# Mutating an antibody Fv against a DUF4176 protein

The target is a DUF4176 domain-containing protein from Lactobacillales: MVESKQLLPLGSIVLLEEGLQKLIIVGRGAIYRDQVTQEEVFADYMGAIYPIGVNPETTIFFQNENIDRVIFRGFSDEEEERFMEVYGKWEQELTISKKRPE

The starting Fv, with heavy (H:) and light (L:) chains each numbered sequentially: VH: EVQLQQSGPELVKPGASVKVSCKASGYTFTSYYIYWVKQSHGKSLEWIGYINSNNGDTSYNQKFKGKATLTVDKSSSTAFMHLNSLTSEDSAVYYCARVPNRLLSAMKYWGQGTSVTVSS VL: DIVLTQSPASLAVSLGQRATISCKASQSVEILGVNALNWYQQKPGQPPKLLIYAASFRASAIPARFSGSGSGTDFTLNIHPVQEEDAATYYCQQLKEEPYTFGGGTKLEIK

In silico complex, binder last:
């Protein structure tokens, strides 16, 4: 039985462990090439600097485990609930390694 | 568990050099900076500089340019600080700390400190 | 360089009372909407321990009796109620610009 994983909604604002900058969640389930390792990796979240927004130079990928504090939990309705069901199946079938939560 | 293990105490003469090591474990060494901090007895903390553990890029407090040289050995996950031309003013406890390679990051994980004593 | 001036240099506080420590910066430490000021506790023979980051957020596992406030140039660390294990030296640090300077420290004693 696959354990259900609950992600924060889009628009949530967080602080990461050891980080001072507020981040707004603008993407979830990102697959990207890690610039350090050159591997394709999976991340729970893509964040942007709050309140500036998306900027390729400052976009941050991170995992649930990197979150120290949730400042604001984003909007959630029945579409979010349905998305999380689909996301859980998609993640369960993933063969790409999850980036270590650092 | 994140750990930064520093080398042991150093007792050295004026004019000599010392190399302090900071061995990292429990995390991906190349994903972080290593900051170095000086604390003279009975005095506050002074930021010396940092080194990017991935590519070796450094930045120094102007006060320590020419005094301190920061390097890393990725294969052993170890950062080094070389102090040259030692004087009594260099007697202090020196700390390493890891800092995420992200904007505006805190210094949460510190080494235990290395005491350097310069005596005539 | 941004100079951080802590006051008082030392204080003695009775068990259970409030300790208030000030840190004043020579210029604003605000950058990108964040007050880049952290607070540390240091006991003899130990490295500094992060207490508060970004002026007002407690680091993980830090007790609720520690709180930080302030913005721009004027910052305060409060400890209430003070406990025996809080006897230590407290430092502020700015992370707005290099060199990342520290305050001179405030020694807290339990009387």
């Amino acid at each position: 039985m696959v354990e259900s994983k609950q992600l924060l909604p889009l628009g949530s604002i967080v602080l990461l462990e050891e980080g001072l900058q507020k981040l707004i969640i603008v993407g979830r389930g990102a697959i990207y090439r890690d610039q350090v390792t050159q591997e394709e990796v999976f991340a729970d979240y893509m964040g942007a600097i709050y309140p500036i927004g998306v900027n390729p130079e400052t976009t941050i990928f991170f995992q649930n485990e990197n979150i120290d504090r949730v400042i604001f939990r984003g909007f959630s309705d029945e579409e979010e609930e349905r998305f999380m069901e689909v996301y859980g199946k998609w993640e369960q079938e993933l063969t790409i390694s999850k980036k270590r939560p650092e | 568990e994140v750990q930064l293990q520093q080398s042991g105490p150093e007792l050295v003469k004026p004019g000599a050099s010392v190399k302090v090591s900071c061995k990292a474990s429990g995390y991906t060494f190349t994903s972080y900076y290593i900051y170095w901090v000086k604390q003279s007895h009975g005095k506050s903390l002074e930021w010396i500089g940092y080194i990017n553990s991935n590519n070796g890029d450094t930045s120094y407090n102007q006060k320590f340019k020419g005094k301190a040289t920061l390097t890393v050995d990725k294969s052993s996950s170890t950062a080094f600080m070389h102090l040259n031309s030692l004087t009594s003013e260099d007697s202090a406890v020196y700390y390493c700390a890891r800092v995420p390679n992200r904007l505006l990051s805190a210094m949460k994980y510190w080494g235990q400190g290395t005491s350097v004593t310069v005596s005539s | 360089d941004i100079v951080l001036t802590q006051s008082p240099a030392s204080l003695a506080v009775s068990l259970g009372q409030r300790a208030t420590i000030s840190c004043k910066a020579s210029q604003s430490v605000e950058i990108l909407g964040v007050n880049a000021l952290n607070w540390y506790q240091q006991k003899p023979g130990q490295p500094p321990k992060l207490l508060i980051y970004a002026a007002s957020f407690r680091a993980s596992a830090i007790p609720a009796r520690f709180s930080g406030s302030g913005s721009g140039t004027d910052f305060t660390l409060n400890i209430h109620p003070v406990q025996e294990e809080d006897a230590a030296t407290y430092y502020c640090q700015q992370l707005k610009e290099e060199p990342y300077t520290f305050g001179g420290g405030t020694k807290l004693e339990i009387k």

Every structure and outcome here is computed, and none comes from a measurement.

## Round 1: H:Leu103 to Tyr

Is H:Leu103 to Tyr, in CDR-H3, bad news for binding?

Result: No, the prediction is neutral. The tyrosine rests against target Gln21, but the starting design has no reliable pose for comparison. It remains the parent, the design on which we build.

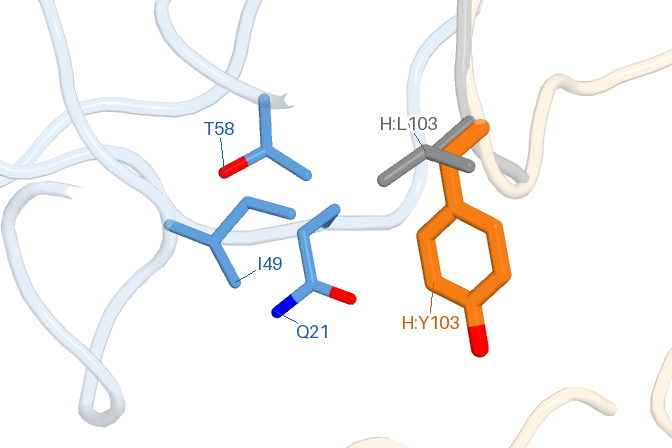
H:Leu103 to Tyr with target Gln21, Ile49 and Thr58; the old side chain is gray, the new one orange and target residues blue. Dashes in these pictures mark polar contacts in a single prediction; some don't hold up in repeat predictions, and the text doesn't count them.

## Round 2: H:Leu103 to Pro

Should H:Leu103 to Pro be avoided?

Result: No, it boosts predicted binding and is kept. Proline only grazes target Gln21, so the benefit may come from its ring restricting the loop's shape.

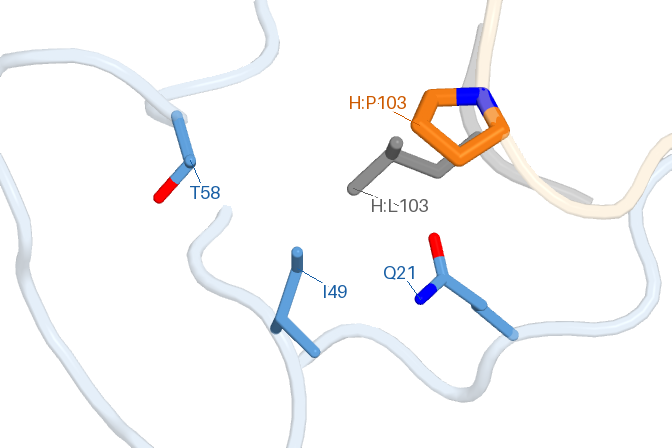
H:Leu103 to Pro with target Gln21, Ile49 and Thr58.

## Round 3: H:Asn54 to Tyr

Would the H:Asn54 to Tyr variant bind less well than the parent?

Result: No, it is expected to bind about as well. In CDR-H2, asparagine brushes target Val36, while the larger tyrosine lies against it. The fuller contact brings no clear gain, and asparagine stays.

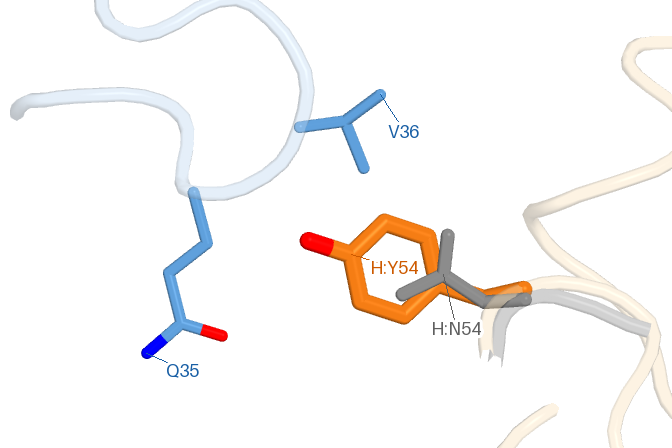
H:Asn54 to Tyr with target Gln35 and Val36.

## Round 4: H:Leu104 to His

Does H:Leu104 to His, in CDR-H3, spell trouble?

Result: Yes, predicted binding suffers badly. Leucine leans on target Gln21 and shares a backbone hydrogen bond with target Leu20. The variant cannot be placed reliably, so the parent stands. Perhaps this version of the loop cannot accommodate a polar ring.

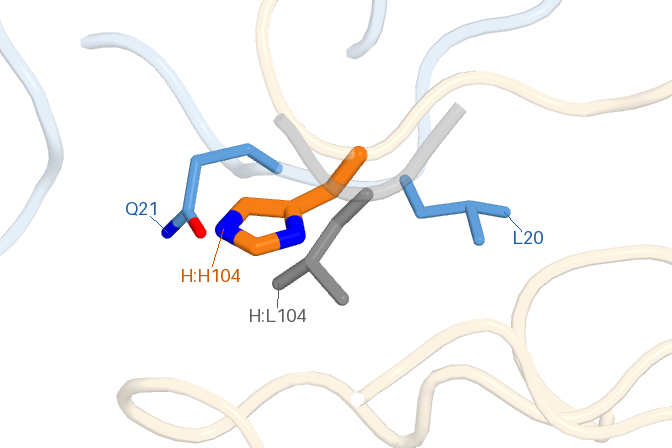
H:Leu104 to His with target Leu20 and Gln21.

## Round 5: H:Thr30 to Ala

Should we steer clear of H:Thr30 to Ala, in CDR-H1?

Result: No, modelled binding improves, and alanine is carried forward. Both side chains merely skim target Val36. Elsewhere, the H:Thr28 backbone gains a hydrogen bond to target Glu102 and L:Tyr53 meets target Asp68, while H:Arg102 loses its bond to the target Glu17 backbone. The smaller residue may let the Fv settle differently.

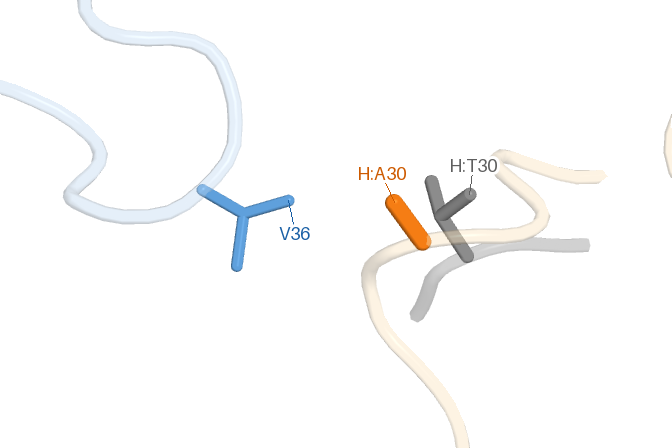
H:Thr30 to Ala with target Val36.

## Round 6: H:Ser31 to Glu, H:Asn54 to Tyr, H:Leu104 to His

Would combining H:Ser31 to Glu, H:Asn54 to Tyr and H:Leu104 to His weaken binding?

Result: Yes, predicted binding is far weaker. In the parent, H:Ser31 and H:Asn54 lightly touch target Val36, and H:Leu104 holds target Leu20 and Gln21. The variant has no dependable pose to show which mutation matters, and it is dropped.

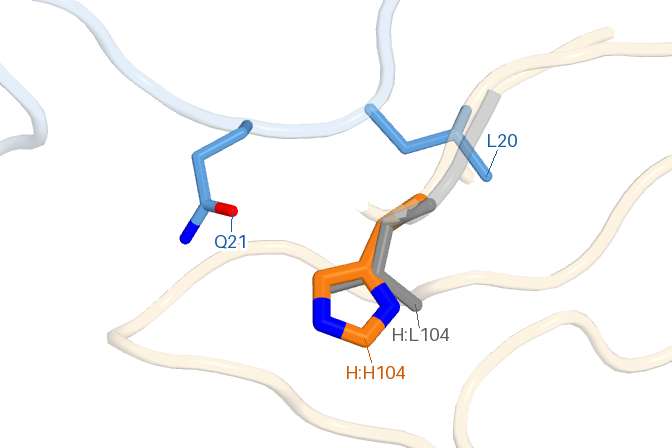
H:Leu104 to His with target Leu20 and Gln21.

## Round 7: H:Ser31 to Glu, H:Pro103 to Tyr, H:Leu104 to His

Are H:Ser31 to Glu, H:Pro103 to Tyr and H:Leu104 to His bad news together?

Result: No, good news: predicted binding rises, and this becomes the parent. Where serine only brushes target Val36, H:Glu31 presses against it and forms a salt bridge with target Lys99, despite the like charges of target Asp34 and Glu102 nearby.

H:Tyr103 trades proline's faint contact for packing against target Leu16 and Gly19 and a hydrogen bond to the target Glu17 backbone. H:His104 keeps leucine's contacts, adding packing against target Leu20 and a hydrogen bond from its backbone to target Gln21.

Elsewhere, H:Lys108 replaces H:Arg98 as the salt-bridge partner of target Glu18, H:Ala30 settles onto target Val36, and L:Leu32 meets target Pro51. H:Tyr32 and H:Pro100 lose packing against target Glu102 and Glu18, respectively.

Each new residue has already appeared in a variant that brings no gain, which suggests that their value depends on their neighbours.

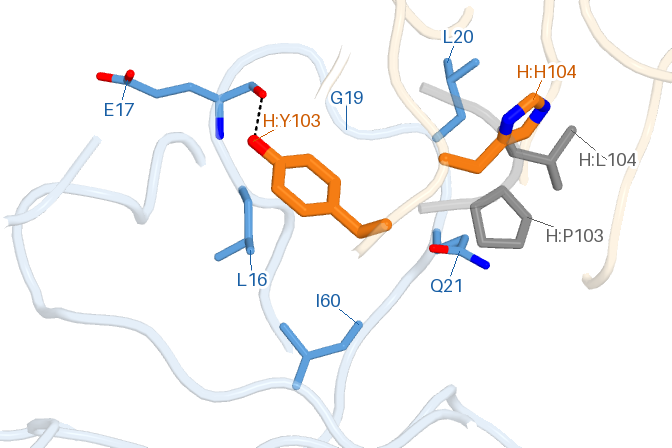
H:Leu104 to His and H:Pro103 to Tyr with target Leu16, Glu17, Gly19, Leu20, Gln21 and Ile60.

## Round 8: H:Asn54 to Tyr

Should H:Asn54 to Tyr be avoided on this parent?

Result: Not necessarily; it is computed to be neutral. Asparagine now has no lasting contact, whereas tyrosine reaches target Gln35 and Val36. Extra surface here again seems to count for little, and the parent is unchanged.

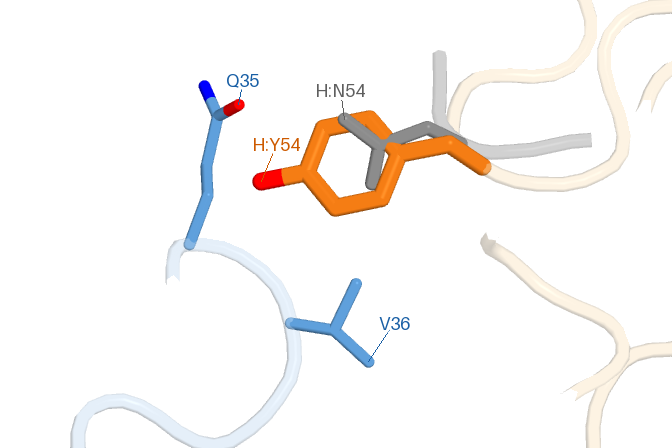
H:Asn54 to Tyr with target Gln35 and Val36.

## Round 9: H:Glu31 to Asn, H:Tyr103 to Ile

Would the Fv bind less well with H:Glu31 to Asn and H:Tyr103 to Ile?

Result: Yes, far less well in the prediction, so neither is kept. No trustworthy pose emerges. Asparagine lacks the charge to pair with target Lys99, and isoleucine has no hydroxyl to offer the target Glu17 backbone. Either loss could contribute.

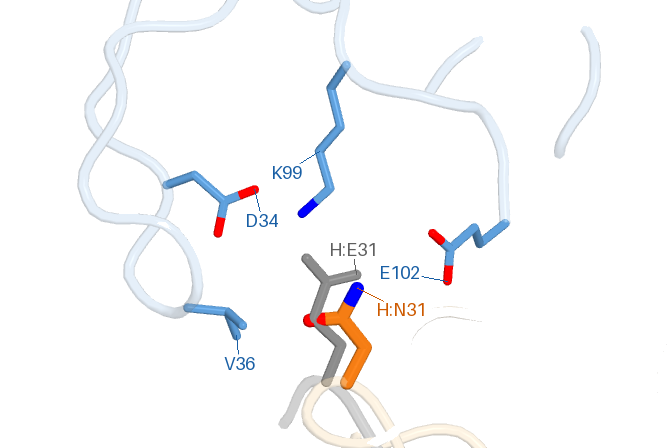
H:Glu31 to Asn with target Asp34, Val36, Lys99 and Glu102.

## Round 10: H:Arg102 to Glu, H:Lys108 to Arg, L:Ala54 to Asp

Do H:Arg102 to Glu, H:Lys108 to Arg and L:Ala54 to Asp hurt binding?

Result: Yes, modelled binding suffers greatly, and the parent stays. There, H:Arg102 lies against target Ile60 and hydrogen-bonds to the target Phe61 backbone, H:Lys108 pairs with target Glu18, and L:Ala54 in CDR-L2 grazes target Gly19 and Leu20. The variant's placement is uncertain, but two new carboxylates may sit poorly against an already acidic site.

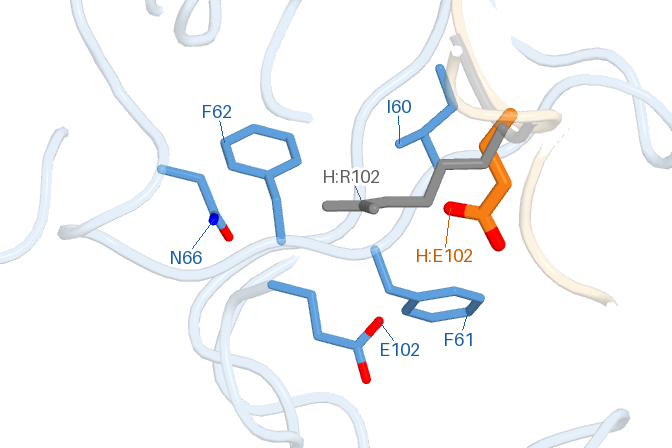
H:Arg102 to Glu with target Ile60, Phe61, Phe62, Asn66 and Glu102.

## Round 11: H:Ser105 to Ala, L:Tyr53 to Leu, L:Phe57 to Val

Should we avoid combining H:Ser105 to Ala, L:Tyr53 to Leu and L:Phe57 to Val?

Result: Yes, predicted binding drops sharply, and the set is discarded. H:Ala105 preserves serine's contact with target Glu18. Framework residue L:Tyr53 covers target Glu18, Gly19 and Asp68 and hydrogen-bonds to the last, whereas leucine meets only target Leu20. In CDR-L2, L:Val57 keeps target Leu15 but loses target Arg69.

Despite some new contacts elsewhere, H:His104 lets go of target Gln21, and H:Lys108 cedes its salt bridge to H:Arg98. Removing two aromatic rings may unsettle the wider interface.

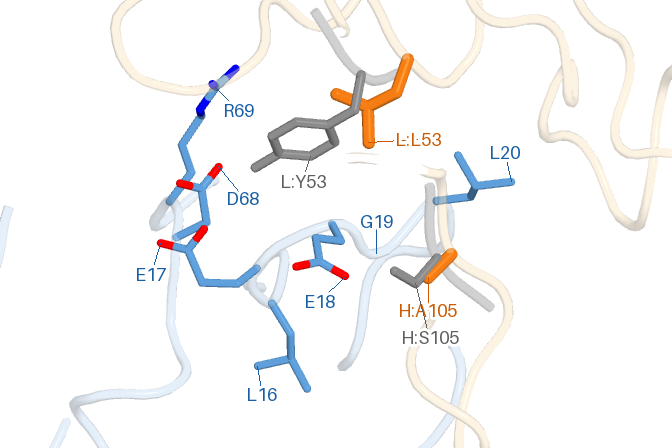
L:Tyr53 to Leu and H:Ser105 to Ala with target Glu18, Gly19, Leu20, Asp68 and Arg69.

## Round 12: H:Ala30 to Ser, H:Tyr32 to Leu

Would H:Ala30 to Ser with H:Tyr32 to Leu bind less well than the parent?

Result: Yes, it is predicted to bind much less well and is set aside. In the parent, alanine rests on target Val36 and tyrosine scarcely reaches target Glu102. The variant has no reliable pose, and these modest contacts do not explain so large a fall.

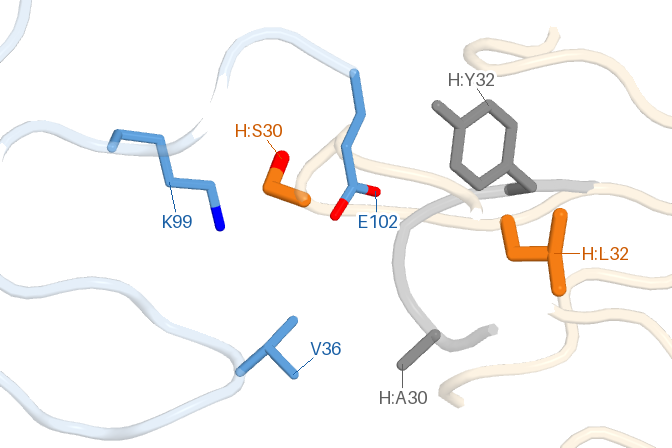
H:Ala30 to Ser and H:Tyr32 to Leu, overlaid on the parent's pose, with target Val36, Lys99 and Glu102.

## Round 13: H:Tyr27 to Trp, H:Asn101 to Thr

Is H:Tyr27 to Trp plus H:Asn101 to Thr bad news?

Result: No, computed binding rises, and both join the parent. Either ring at H:27 in CDR-H1 only skims target Glu102, and neither residue at H:101 in CDR-H3 holds a steady contact. H:Tyr32 does gain a hydrogen bond to target Glu102, so the benefit may be indirect. Neither mutation can be credited alone.

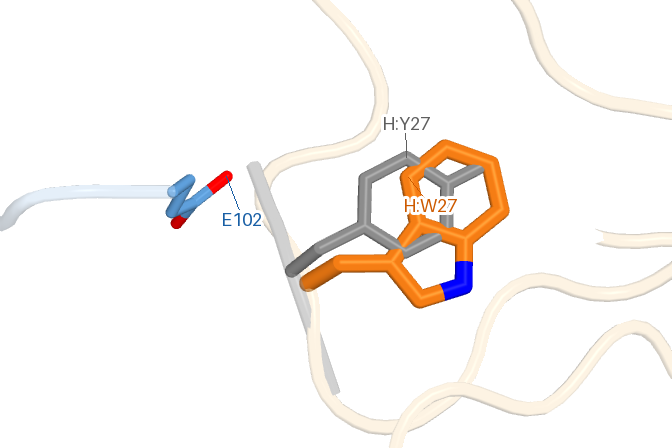
H:Tyr27 to Trp with target Glu102.

## Round 14: L:Tyr53 to Lys, L:Leu95 to Val

Should the pair L:Tyr53 to Lys and L:Leu95 to Val be avoided?

Result: Yes, expected binding falls steeply, and the parent stands. Lysine forms a salt bridge with target Asp68 and hydrogen bonds to the backbone of target Leu16, Glu17 and Gly19, but gives up tyrosine's packing over target Glu18 and Gly19. In CDR-L3, the shorter valine nearly loses target Leu20.

H:Lys108 again yields target Glu18 to H:Arg98, H:Tyr103 loses its hydrogen bond, and L:Leu32 leaves target Pro51. The new contacts apparently cannot repay these losses.

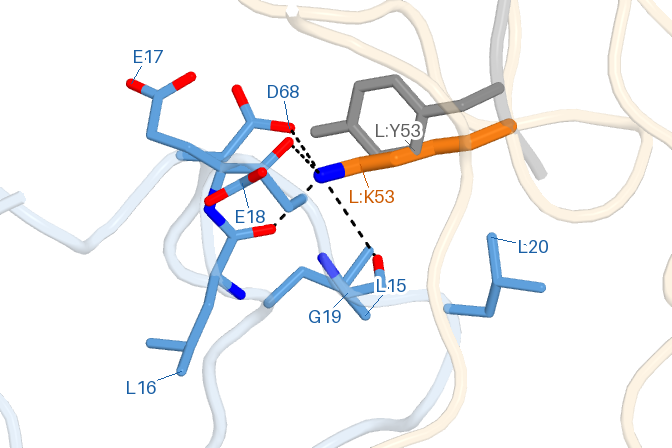
L:Tyr53 to Lys with target Leu15 through Leu20 and Asp68.

## Round 15: L:Leu95 to Met

Would the L:Leu95 to Met variant bind less well?

Result: No, about as well in the model, and leucine stays. Methionine, also sizeable and nonpolar, preserves the packing against target Leu20. A new hydrogen bond from H:Arg102 to target Asn66 brings no clear benefit.

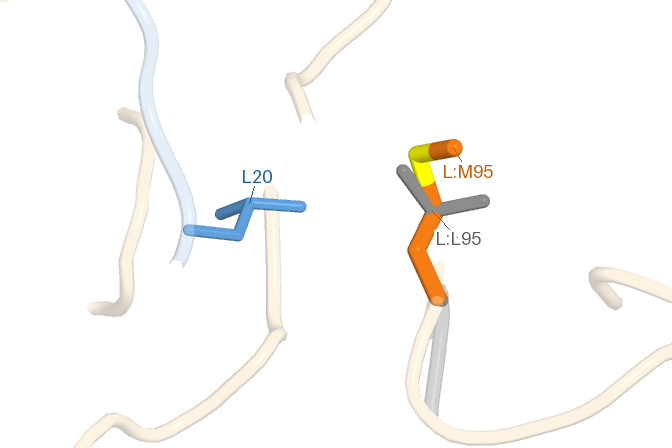
L:Leu95 to Met with target Leu20.

## Round 16: H:Arg102 to Gly, L:Gly33 to Arg, L:Tyr53 to Ala

Do H:Arg102 to Gly, L:Gly33 to Arg and L:Tyr53 to Ala spell trouble?

Result: Yes, predicted binding suffers severely, and none is kept. Without a credible pose, we can only infer why. Glycine removes the side chain lying on target Ile60, and alanine removes the ring and hydroxyl serving target Glu18, Gly19 and Asp68. In CDR-L1, arginine adds bulk and positive charge where L:Gly33 brushes target Lys22.

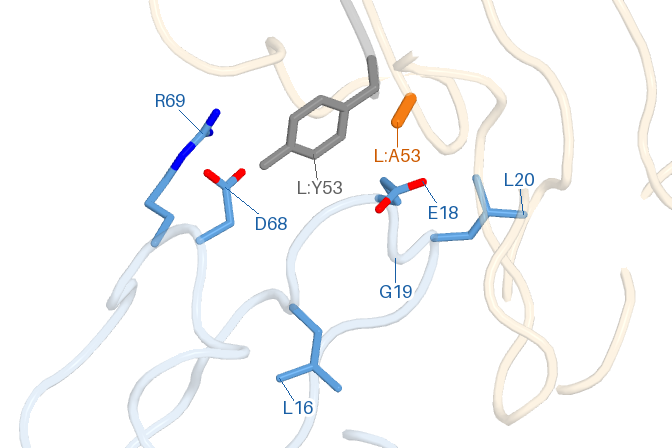
L:Tyr53 to Ala with target Leu16, Glu18, Gly19, Leu20, Asp68 and Arg69.

## What the predictions favor

The best design comes from round 13 and is predicted to bind far better than the start: VH: EVQLQQSGPELVKPGASVKVSCKASGWTFAEYYIYWVKQSHGKSLEWIGYINSNNGDTSYNQKFKGKATLTVDKSSSTAFMHLNSLTSEDSAVYYCARVPTRYHSAMKYWGQGTSVTVSS VL: DIVLTQSPASLAVSLGQRATISCKASQSVEILGVNALNWYQQKPGQPPKLLIYAASFRASAIPARFSGSGSGTDFTLNIHPVQEEDAATYYCQQLKEEPYTFGGGTKLEIK

It carries H:Tyr27 to Trp, H:Thr30 to Ala, H:Ser31 to Glu, H:Asn101 to Thr, H:Leu103 to Tyr and H:Leu104 to His.

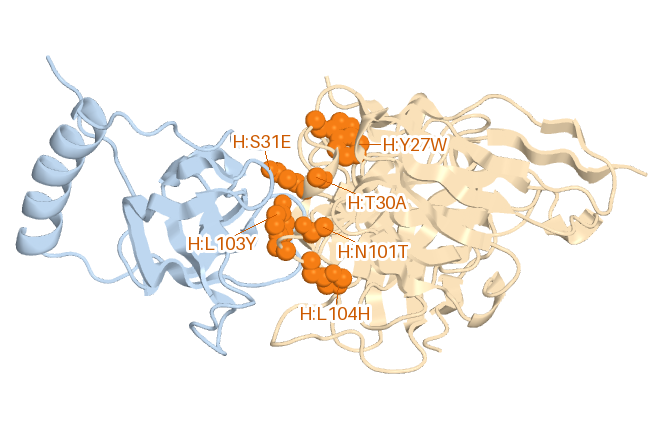
The final complex, with the target pale blue, the binder pale orange and side chains that differ from the start as orange spheres.

The predictions favor a CDR-H3 that follows target Leu16 through Gln21. H:Tyr103 supplies a ring and a hydrogen bond, H:His104 and H:Ala106 pair backbone to backbone with the target, and H:Lys108 offers a positive charge to target Glu18. Histidine at H:104 is favored only in designs that also carry H:Tyr103 and H:Glu31.

In CDR-H1, they favor small H:Ala30 against target Val36, acidic H:Glu31 facing target Lys99, and hydrogen bonds from H:Thr28 and H:Tyr32 to target Glu102. On the light chain, they favor aromatic L:Tyr53 and L:Phe57 beside target Asp68 and Arg69, with leucine or methionine at L:95 against target Leu20.

Tyrosine at H:54 adds contact without predicted gain. The predictions argue against combinations that replace L:Tyr53 or H:Arg102, or that pull H:Lys108 off target Glu18, although none of those changes is tested alone.